Substitutions in an antibody Fv directed at a MarR-type protein

A protein surface rich in charged side chains is well solvated, and a binder must replace the water it displaces with suitable polar partners while also covering the few nonpolar groups available. That is the problem posed by this site on an HTH marR-type domain-containing protein from Gammaproteobacteria, where a helix bearing both acidic and basic residues adjoins a loop and short strands. All structures and outcomes here reflect how a computational model sees the interface, and none is a laboratory measurement.

Target sequence: MSSTPMPDSISKQFGYILKRAQQSLRTKMDLALKSNDLTMPQYAVLSAVEFSPGCSNADLAKAAFVSPQTMQAIITTMEKRGLLVRSADPKHGRRLITQITDLGEKTKALADETVLKIEANMIASLSKEQVDQATQTLLTCIENLTEN

Starting Fv: VH: EVQLQESGPSLVKPSQTLSLTCSVTGDSNKHSYQSWIRKFPGNKLEYMGYISYKGSTDYHPSLKSRISITRDTSKNQYYLQLNSVTTEDTATYYCARRLNRYWGQGTSVTVSS VL: DIVLTQSPATLSVTPGDSVSLSCRASQSVRSLLHWYQQKSHESPRLLIKYGRKSISGIPSRFSGSGSGTDFTLSINSVETEDFGMYFCQQVVDDPNTFGGGTKLEIK

The two are predicted to dock like this:
Amino acid sequence: MSSTPMPDSISKQFGYILKRAQQSLRTKMDLALKSNDLTMPQYAVLSAVEFSPGCSNADLAKAAFVSPQTMQAIITTMEKRGLLVRSADPKHGRRLITQITDLGEKTKALADETVLKIEANMIASLSKEQVDQATQTLLTCIENLTEN
Amino acid sequence: EVQLQESGPSLVKPSQTLSLTCSVTGDSNKHSYQSWIRKFPGNKLEYMGYISYKGSTDYHPSLKSRISITRDTSKNQYYLQLNSVTTEDTATYYCARRLNRYWGQGTSVTVSS
Amino acid sequence: DIVLTQSPATLSVTPGDSVSLSCRASQSVRSLLHWYQQKSHESPRLLIKYGRKSISGIPSRFSGSGSGTDFTLSINSVETEDFGMYFCQQVVDDPNTFGGGTKLEIK
Repeated sequence: MSSTPMPDSISKQFGYILKRAQQSLRTKMDLALKSNDLTMPQYAVLSAVEFSPGCSNADLAKAAFVSPQTMQAIITTMEKRGLLVRSADPKHGRRLITQITDLGEKTKALADETVLKIEANMIASLSKEQVDQATQTLLTCIENLTEN
Repeated sequence: EVQLQESGPSLVKPSQTLSLTCSVTGDSNKHSYQSWIRKFPGNKLEYMGYISYKGSTDYHPSLKSRISITRDTSKNQYYLQLNSVTTEDTATYYCARRLNRYWGQGTSVTVSS
Repeated sequence: DIVLTQSPATLSVTPGDSVSLSCRASQSVRSLLHWYQQKSHESPRLLIKYGRKSISGIPSRFSGSGSGTDFTLSINSVETEDFGMYFCQQVVDDPNTFGGGTKLEIK
């Protein structure tokens, strides 16, 4: 979306431009990850499960920025595809933990390649200093919005 | 910790079937692929194939007509069967698990008259 | 089949040297390449997965780089226990072929 029916007082606000940047990244990620047969939330789940094997589904939902209901659907779909498996938590016998399979690890490794290309393209014309400054600006914005 | 151990005959005659067993202990992740790899004299490694936790197999194309990888999940054992062996099958045979992170000690097999 | 060519075939070094081992693929394997070490009378040991990803319990002096067709295993400050054979393996396509190996030996 290169234009919108919005007045300049809104379309030039920092928050609106941030939303547009995020939407552009997400659109590119979703399209590119289709070649890996993944959605962006599925990629996030694979990444979280690989990093924290055996963590709870609630923790995974937080890490992937999805609701608990969405997380259950993702895990079910990915288990049917052989990318994840659920097993009894040896420490909490009434709950399930999610683990990545060998196929899941391979699928994630291919998807990492795709994600890294999208990230590299997004910042291709920027210097390291510009990226670092932008990162600090965004972190400051996040801190300002989480302060009481 | 995960431990793997191969067992089977060290000498097999040409045209016979080579049968090896891989016993796995200490692995709480029941969803790993189990593979067989062999090392020929001269340090050449060959990936022979795998069996998935769901029981599906995939084999090296040159071996497809004579290889079988099977399992008994109740014993946590995995089996290699290689039919119609020749002297070219003389090698050290390894089983491996979790994307070849864990390997058995290997078992030397000689195919000779 | 994807052919992996490792070079050099033999590399003679003194402990403390830093070295690089090469693995070249006949076609792109993207990032799907593993590195193994095999010492005399031992099983292979996985050192690096997927081109550059570390393995728990492997000394940090081992690192991997590259993608596509050209891959490098680097050993920063070789130690006496590092001598032995080193193999690469591609896992992009069946059969998952290995390279011919590089022998790292004491000078």

Numbering is sequential along each chain, not by an antibody scheme. Binder residues are marked heavy or light, and all others belong to the target. Each candidate is compared with the parent sequence, the best design up to that point.

In the starting model, heavy H31 and Y53 rest against target V85, while heavy Y33 and L99 meet target D102. The light chain follows the target helix from E105 to E113.

With heavy H31->Y and light L32->D, predicted binding suffers greatly. In the parent, heavy H31 lies against target V85, and light L32 covers target K106 and L110. The candidate cannot be placed reliably, so its contacts are unknown. A carboxylate beside target L110 may be costly to desolvate, but the bulkier tyrosine could also contribute.

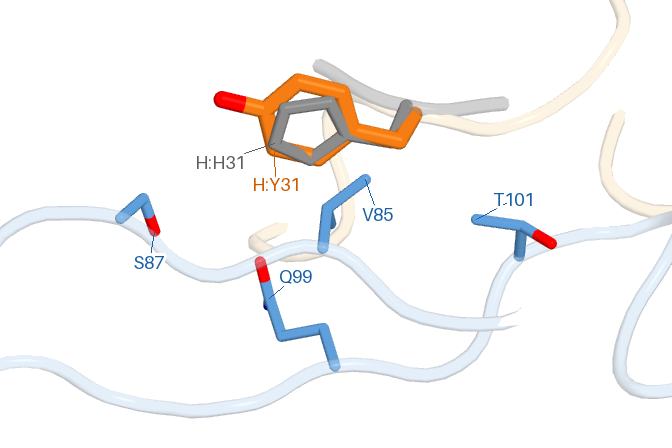
Heavy H31->Y near target V85, S87, Q99 and T101, with the old side chain gray, the new one orange and target residues blue, as in all close-ups. Throughout, dashed lines are the polar contacts of just the one model drawn; the text counts only contacts that most of the models share.

With heavy K54->S and light Y50->H, the Fv is expected to grip the target far less well. Heavy K54 only grazes target K80 and G82, whereas light Y50 lies across target E105 and A109. No dependable binding geometry emerges. Shrinking the well-engaged tyrosine ring is the likelier cause, although the pair does not isolate it.

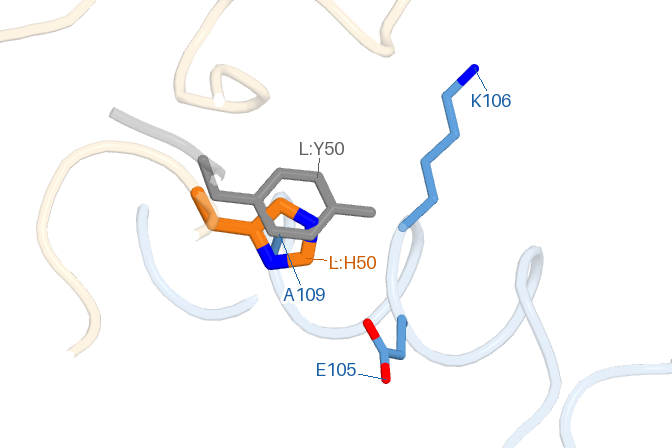
Light Y50->H beside target E105, K106 and A109.

The candidate with heavy R98->G and light R30->G roughly matches the parent in predicted binding. Heavy position 98 is marginal to target D102 with either residue. Light G30 gives up the arginine's salt bridge to target E113 and its contact with L110, and light K53 loses its bridge to target D112. New contacts from heavy Y33 to target L103 and light L32 to target A109 may compensate, or these salt bridges may simply be worth little. The parent is retained.

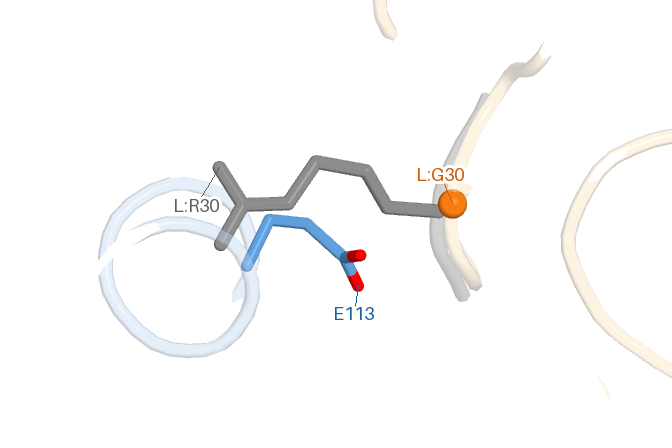
Light R30->G near target E113, with the old binder superposed on the new pose.

Heavy L99->R, light L32->I and light K53->H together cause a large deterioration in predicted binding. The original residues contact target D102 and E105, cover K106 and L110, and pair with D112, respectively. The model finds no credible placement for the candidate. Arginine might seem suited to the two acids near heavy position 99, but with three sites altered its effect cannot be separated.

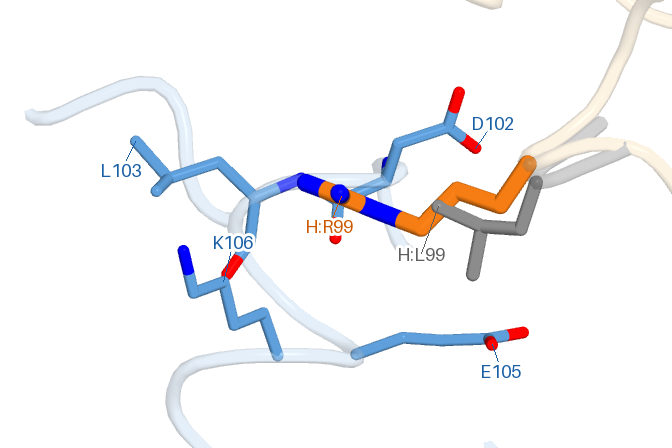
Heavy L99->R near target D102, L103, E105 and K106, with the candidate superposed on the parent's pose.

On introducing heavy N29->I, heavy R98->M and light K53->T, modelled binding suffers. The two heavy residues are peripheral in the parent, N29 near target Q99 and I100, and R98 near target D102. Threonine at light position 53 cannot reproduce the salt bridge to target D112, but the candidate's geometry is too uncertain to establish a cause.

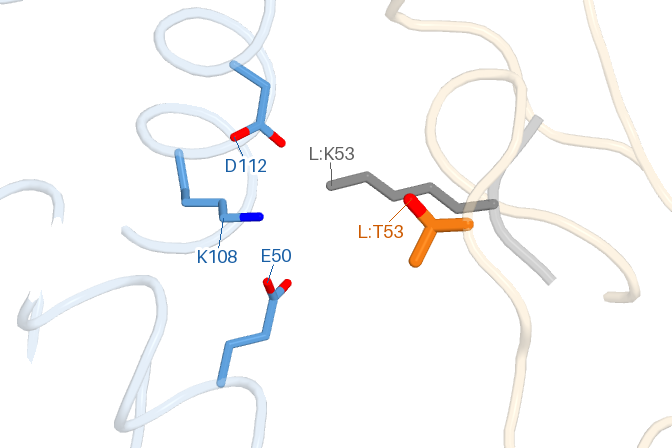
Light K53->T near target E50, K108 and D112.

With heavy Y33->F and L99->P, the predicted grip is about the same. Heavy Y33 has a backbone hydrogen bond and close contact with target D102, and heavy L99 rests on target D102 and E105. Both replacements merely brush D102. The tolerance suggests that these largely nonpolar side chains gain little from the acidic patch. The parent is again retained.

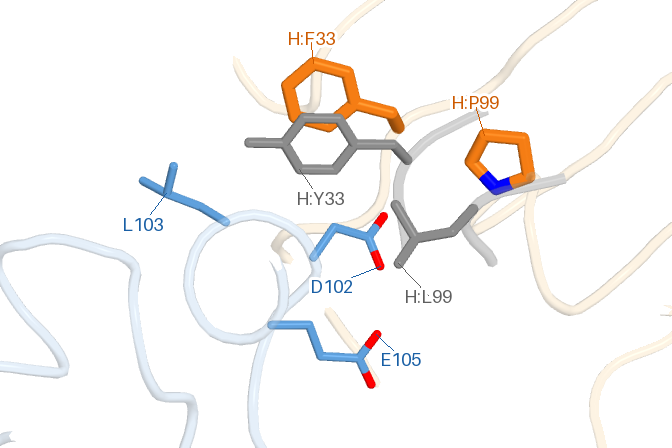
Heavy L99->P and Y33->F near target D102, L103 and E105.

The candidate with heavy Y53->Q, light Y50->V and light K53->F is predicted to underperform the parent by a wide margin. It removes one aromatic ring from target V85 and T101, another from E105 and A109, and the cation that pairs with D112. No reliable complex results, and any of these losses could be responsible.

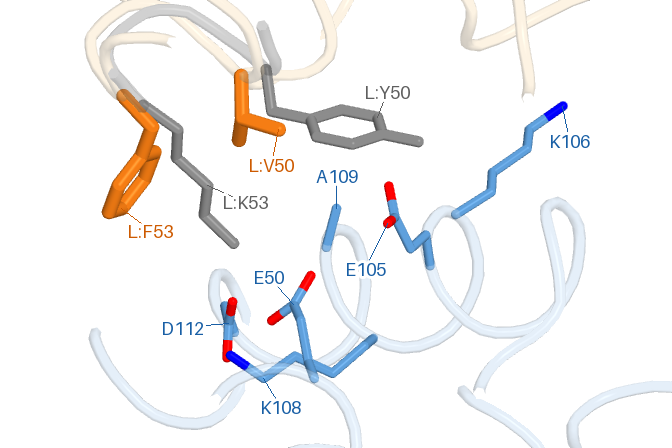
Light K53->F and Y50->V near target E105, A109 and D112, with the candidate superposed on the parent's pose.

Heavy Y33->D, Y53->H and L99->N together improve predicted binding. The contacts do not explain this result. Heavy D33 brings a negative charge close to target D102, heavy H53 makes only glancing contact with target V85, and heavy N99 is marginal to D102, all in place of closer contacts. The three substitutions are carried forward together as the new parent sequence.

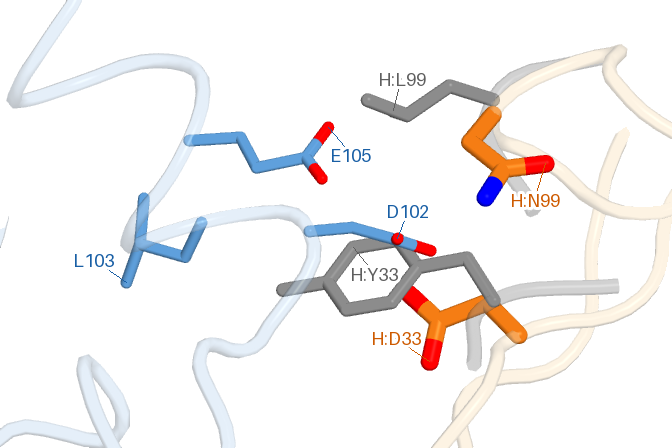
Heavy L99->N and Y33->D near target D102, L103 and E105.

As for heavy H31->T and S32->R, computed binding improves again. Heavy T31 keeps the contact with target V85 and adds Q99. Where heavy S32 has no consistent partner, arginine lies along target T101 and D102 and forms salt bridges with D102 and E105. Heavy H53 also settles against target T101, while light Y50 loses contact with target E105 and light K53 loses a bridge to target E50. A long cation reaching both acids plausibly drives the gain, though threonine may share in it. Both substitutions are kept.

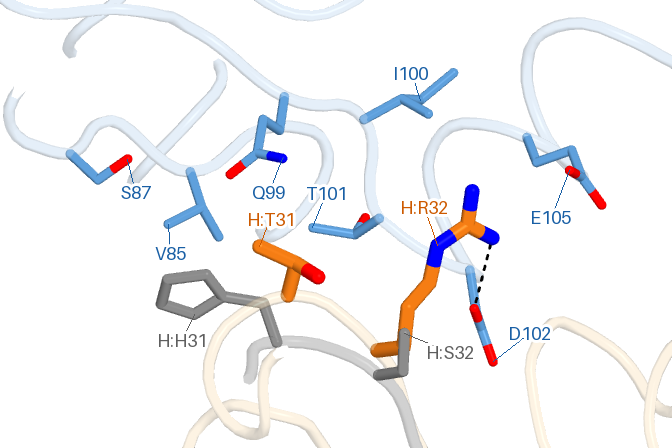
Heavy H31->T and S32->R with target V85, Q99, T101, D102 and E105.

With light K53->R and V92->F, the Fv is expected to hold the target less well. Light R53 keeps the bridge to target D112 and adds one to E50, but remains near the like charge of target K108. Light F92, like valine, scarcely reaches target K106. Meanwhile heavy T31 loses its contacts with target V85 and Q99, suggesting a shift that outweighs the added ion pair.

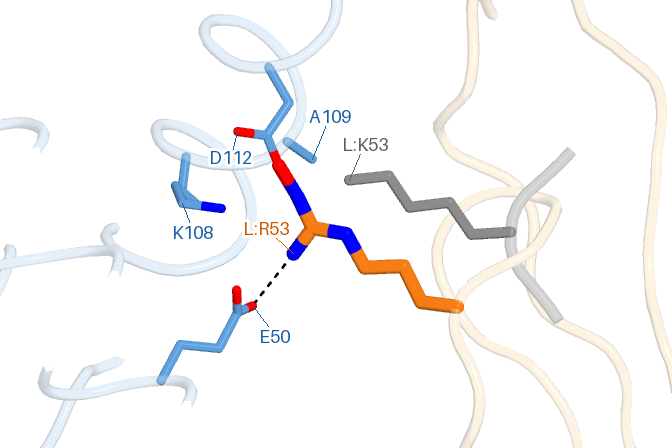
Light K53->R among target E50, K108, A109 and D112.

The candidate with heavy K30->T and R98->A is predicted to outbind the parent. Heavy position 30 loses a faint contact with target V85, and heavy position 98 stays marginal to target D102. The main differences arise elsewhere: light Y50 regains contact with target E105 and hydrogen-bonds to it, and light R52 pairs with target E113 as light S31 loses a hydrogen bond there. Trimming two long, poorly engaged side chains may let the Fv seat better. This candidate becomes the parent.

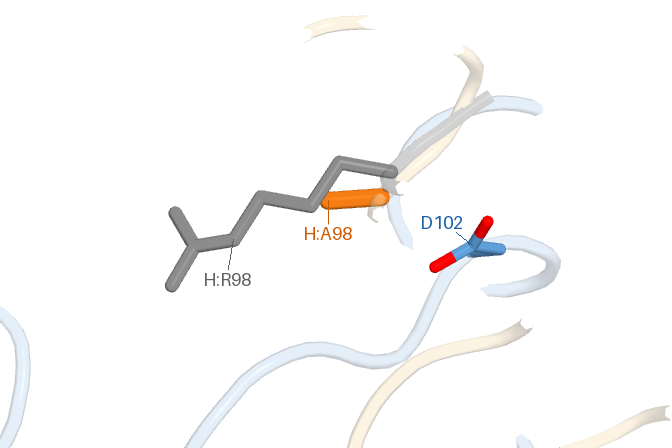
Heavy R98->A near target D102.

Heavy N99->R with light R52->H causes predicted binding to deteriorate. By this stage heavy N99 hydrogen-bonds to target E105 and to the backbone of D102. Arginine loses those bonds and forms no salt bridge, although its own backbone still bonds to D102. Light H52 no longer reaches target E113, and light Y50 loses its bond to target E105. New contacts from heavy H53 and K54 around target E79, G82 and V85 apparently do not compensate.

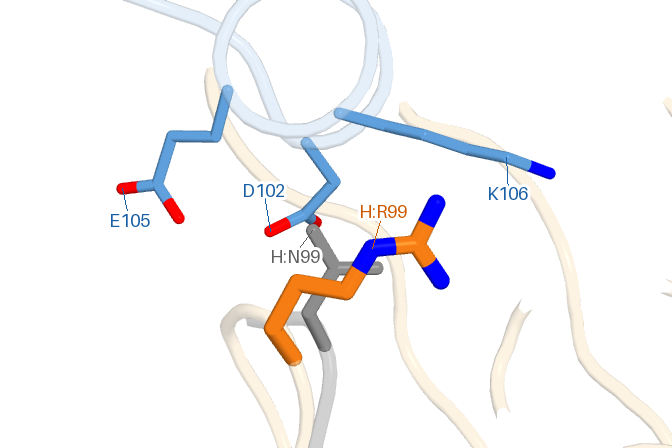
Heavy N99->R near target D102, E105 and K106.

For heavy T30->L and R32->H, modelled binding suffers. Heavy L30 gains only a slight touch on target V85. Heavy H32 hydrogen-bonds to target D102 but, being shorter and mostly neutral, replaces neither the arginine's salt bridges nor its contact with T101. Light Y50 and R52 also lose their polar links to target E105 and E113, while light S31 regains bonds to E113. The loss of charge at heavy position 32 is a likely contributor.

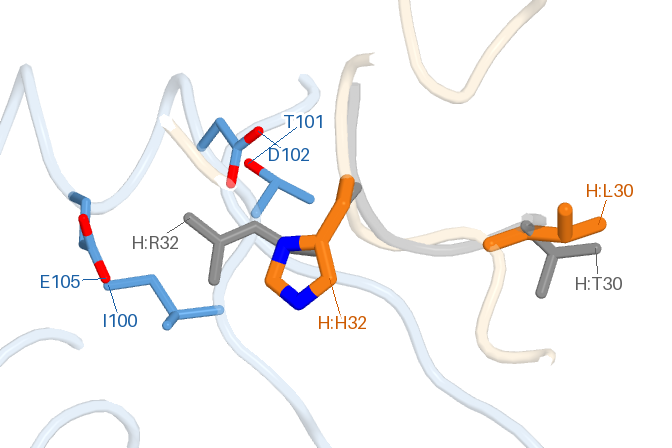
Heavy R32->H and T30->L near target I100, T101, D102 and E105.

With heavy N99->K and light Y50->H, the predicted grip is far weaker. Heavy K99 still touches target D102 but makes none of the asparagine's hydrogen bonds. Light H50 retains only target A109, giving up E105 and K106. Heavy R32 also loses its close fit against target T101 and D102, and new links from light R30 and S31 to target E113 do not rescue the candidate. The center of the site appears to matter more than this edge.

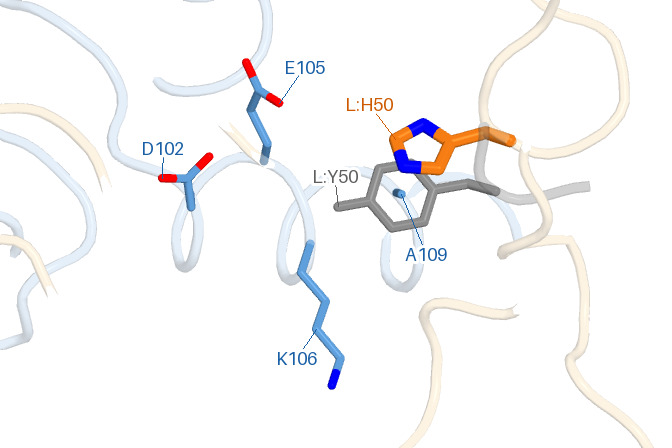
Light Y50->H near target D102, E105, K106 and A109.

The candidate with heavy T31->H and R32->K underperforms the parent in the prediction. Heavy H31 keeps target V85 and adds Q99. Heavy K32 preserves the salt bridges to target D102 and E105 and bonds to the I100 backbone, but lacks the arginine's close contact with T101 and D102. Hydrogen bonds from heavy N99 to the target D102 backbone and from light Y50 to target E105 disappear, as does the light R52 salt bridge. The broad guanidinium group may supply fit as well as charge, although the histidine is a confounder.

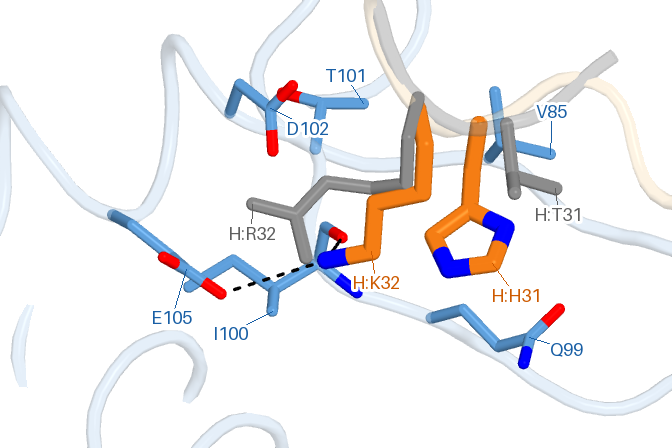
Heavy R32->K and T31->H with target V85, Q99, I100, T101, D102 and E105.

Light I55->L and V91->L improve predicted binding over the parent. Light position 55 stays clear of the target, and light L91 keeps the same backbone hydrogen bond to target K106. Across the interface, heavy N29 gains contact with target Q99, heavy R32 reaches target I100, and heavy T31 bonds to the I100 backbone, while light K49 loses its bridge to target E105. The benefit is probably indirect, perhaps through a small adjustment of the Fv. Both leucines are carried forward.

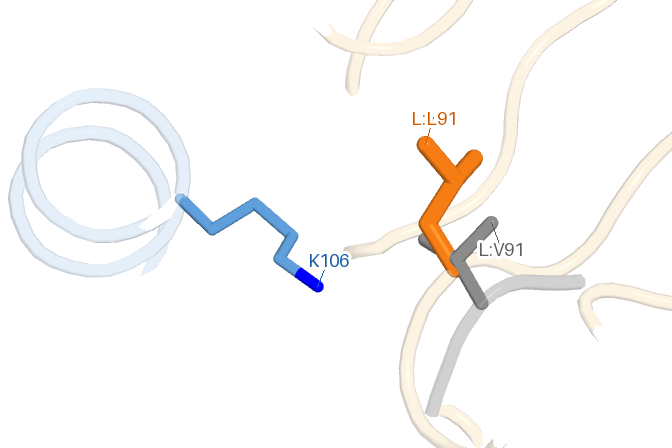
Light V91->L beside target K106.

With heavy R32->P, heavy D33->Y and light Y50->L, computed binding suffers severely. Proline removes the cation serving target D102 and E105 and constrains the loop next to heavy position 33, whose backbone bonds to D102. Leucine cannot reproduce the hydrogen bond from light Y50 to target E105. The candidate has no trustworthy placement, so these explanations remain inferences.

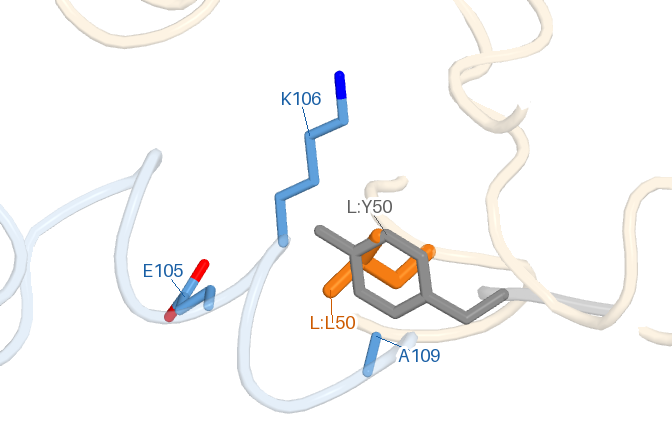
Light Y50->L near target E105, K106 and A109.

The best design is therefore the parent established by light I55->L and V91->L, which also carries heavy K30->T, H31->T, S32->R, Y33->D, Y53->H, R98->A and L99->N. Its interface is modelled with confidence, and its predicted binding is far better than that of the starting Fv.

Final Fv: VH: EVQLQESGPSLVKPSQTLSLTCSVTGDSNTTRDQSWIRKFPGNKLEYMGYISHKGSTDYHPSLKSRISITRDTSKNQYYLQLNSVTTEDTATYYCARANNRYWGQGTSVTVSS VL: DIVLTQSPATLSVTPGDSVSLSCRASQSVRSLLHWYQQKSHESPRLLIKYGRKSLSGIPSRFSGSGSGTDFTLSINSVETEDFGMYFCQQLVDDPNTFGGGTKLEIK

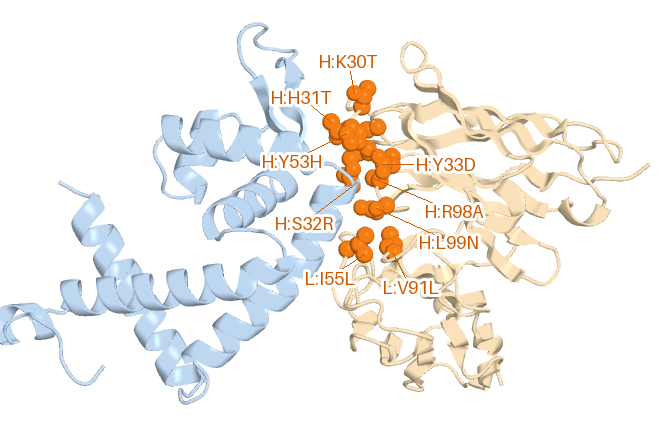
The final complex, with the target pale blue, the binder pale orange and side chains that differ from the start as orange spheres.

The predictions favor a binder organized around target D102 and E105. They favor arginine at heavy position 32, for charge and close fit, a compact neutral hydrogen-bonding residue such as asparagine at heavy position 99, and tyrosine at light position 50, which bonds to target E105 while covering K106 and A109. Heavy position 33 contributes a backbone bond and tolerates aspartate despite the nearby like charge. Around this center, the favored design places heavy T31 against target V85 and I100, heavy H53 against target T101, nonpolar light L32 over target K106 and L110, and the backbone of light L91 at K106. Light K53 and R52 pair with target D112 and E113, though extra salt bridges at this edge do not assure a gain.

The predictions argue against replacing light Y50, light L32 or heavy R32, and against putting a long cation at heavy position 99 merely because acids are nearby. Every candidate that does so fares worse. Since each also carries other substitutions, these preferences rest on recurring patterns and modelled contacts, not on isolated effects.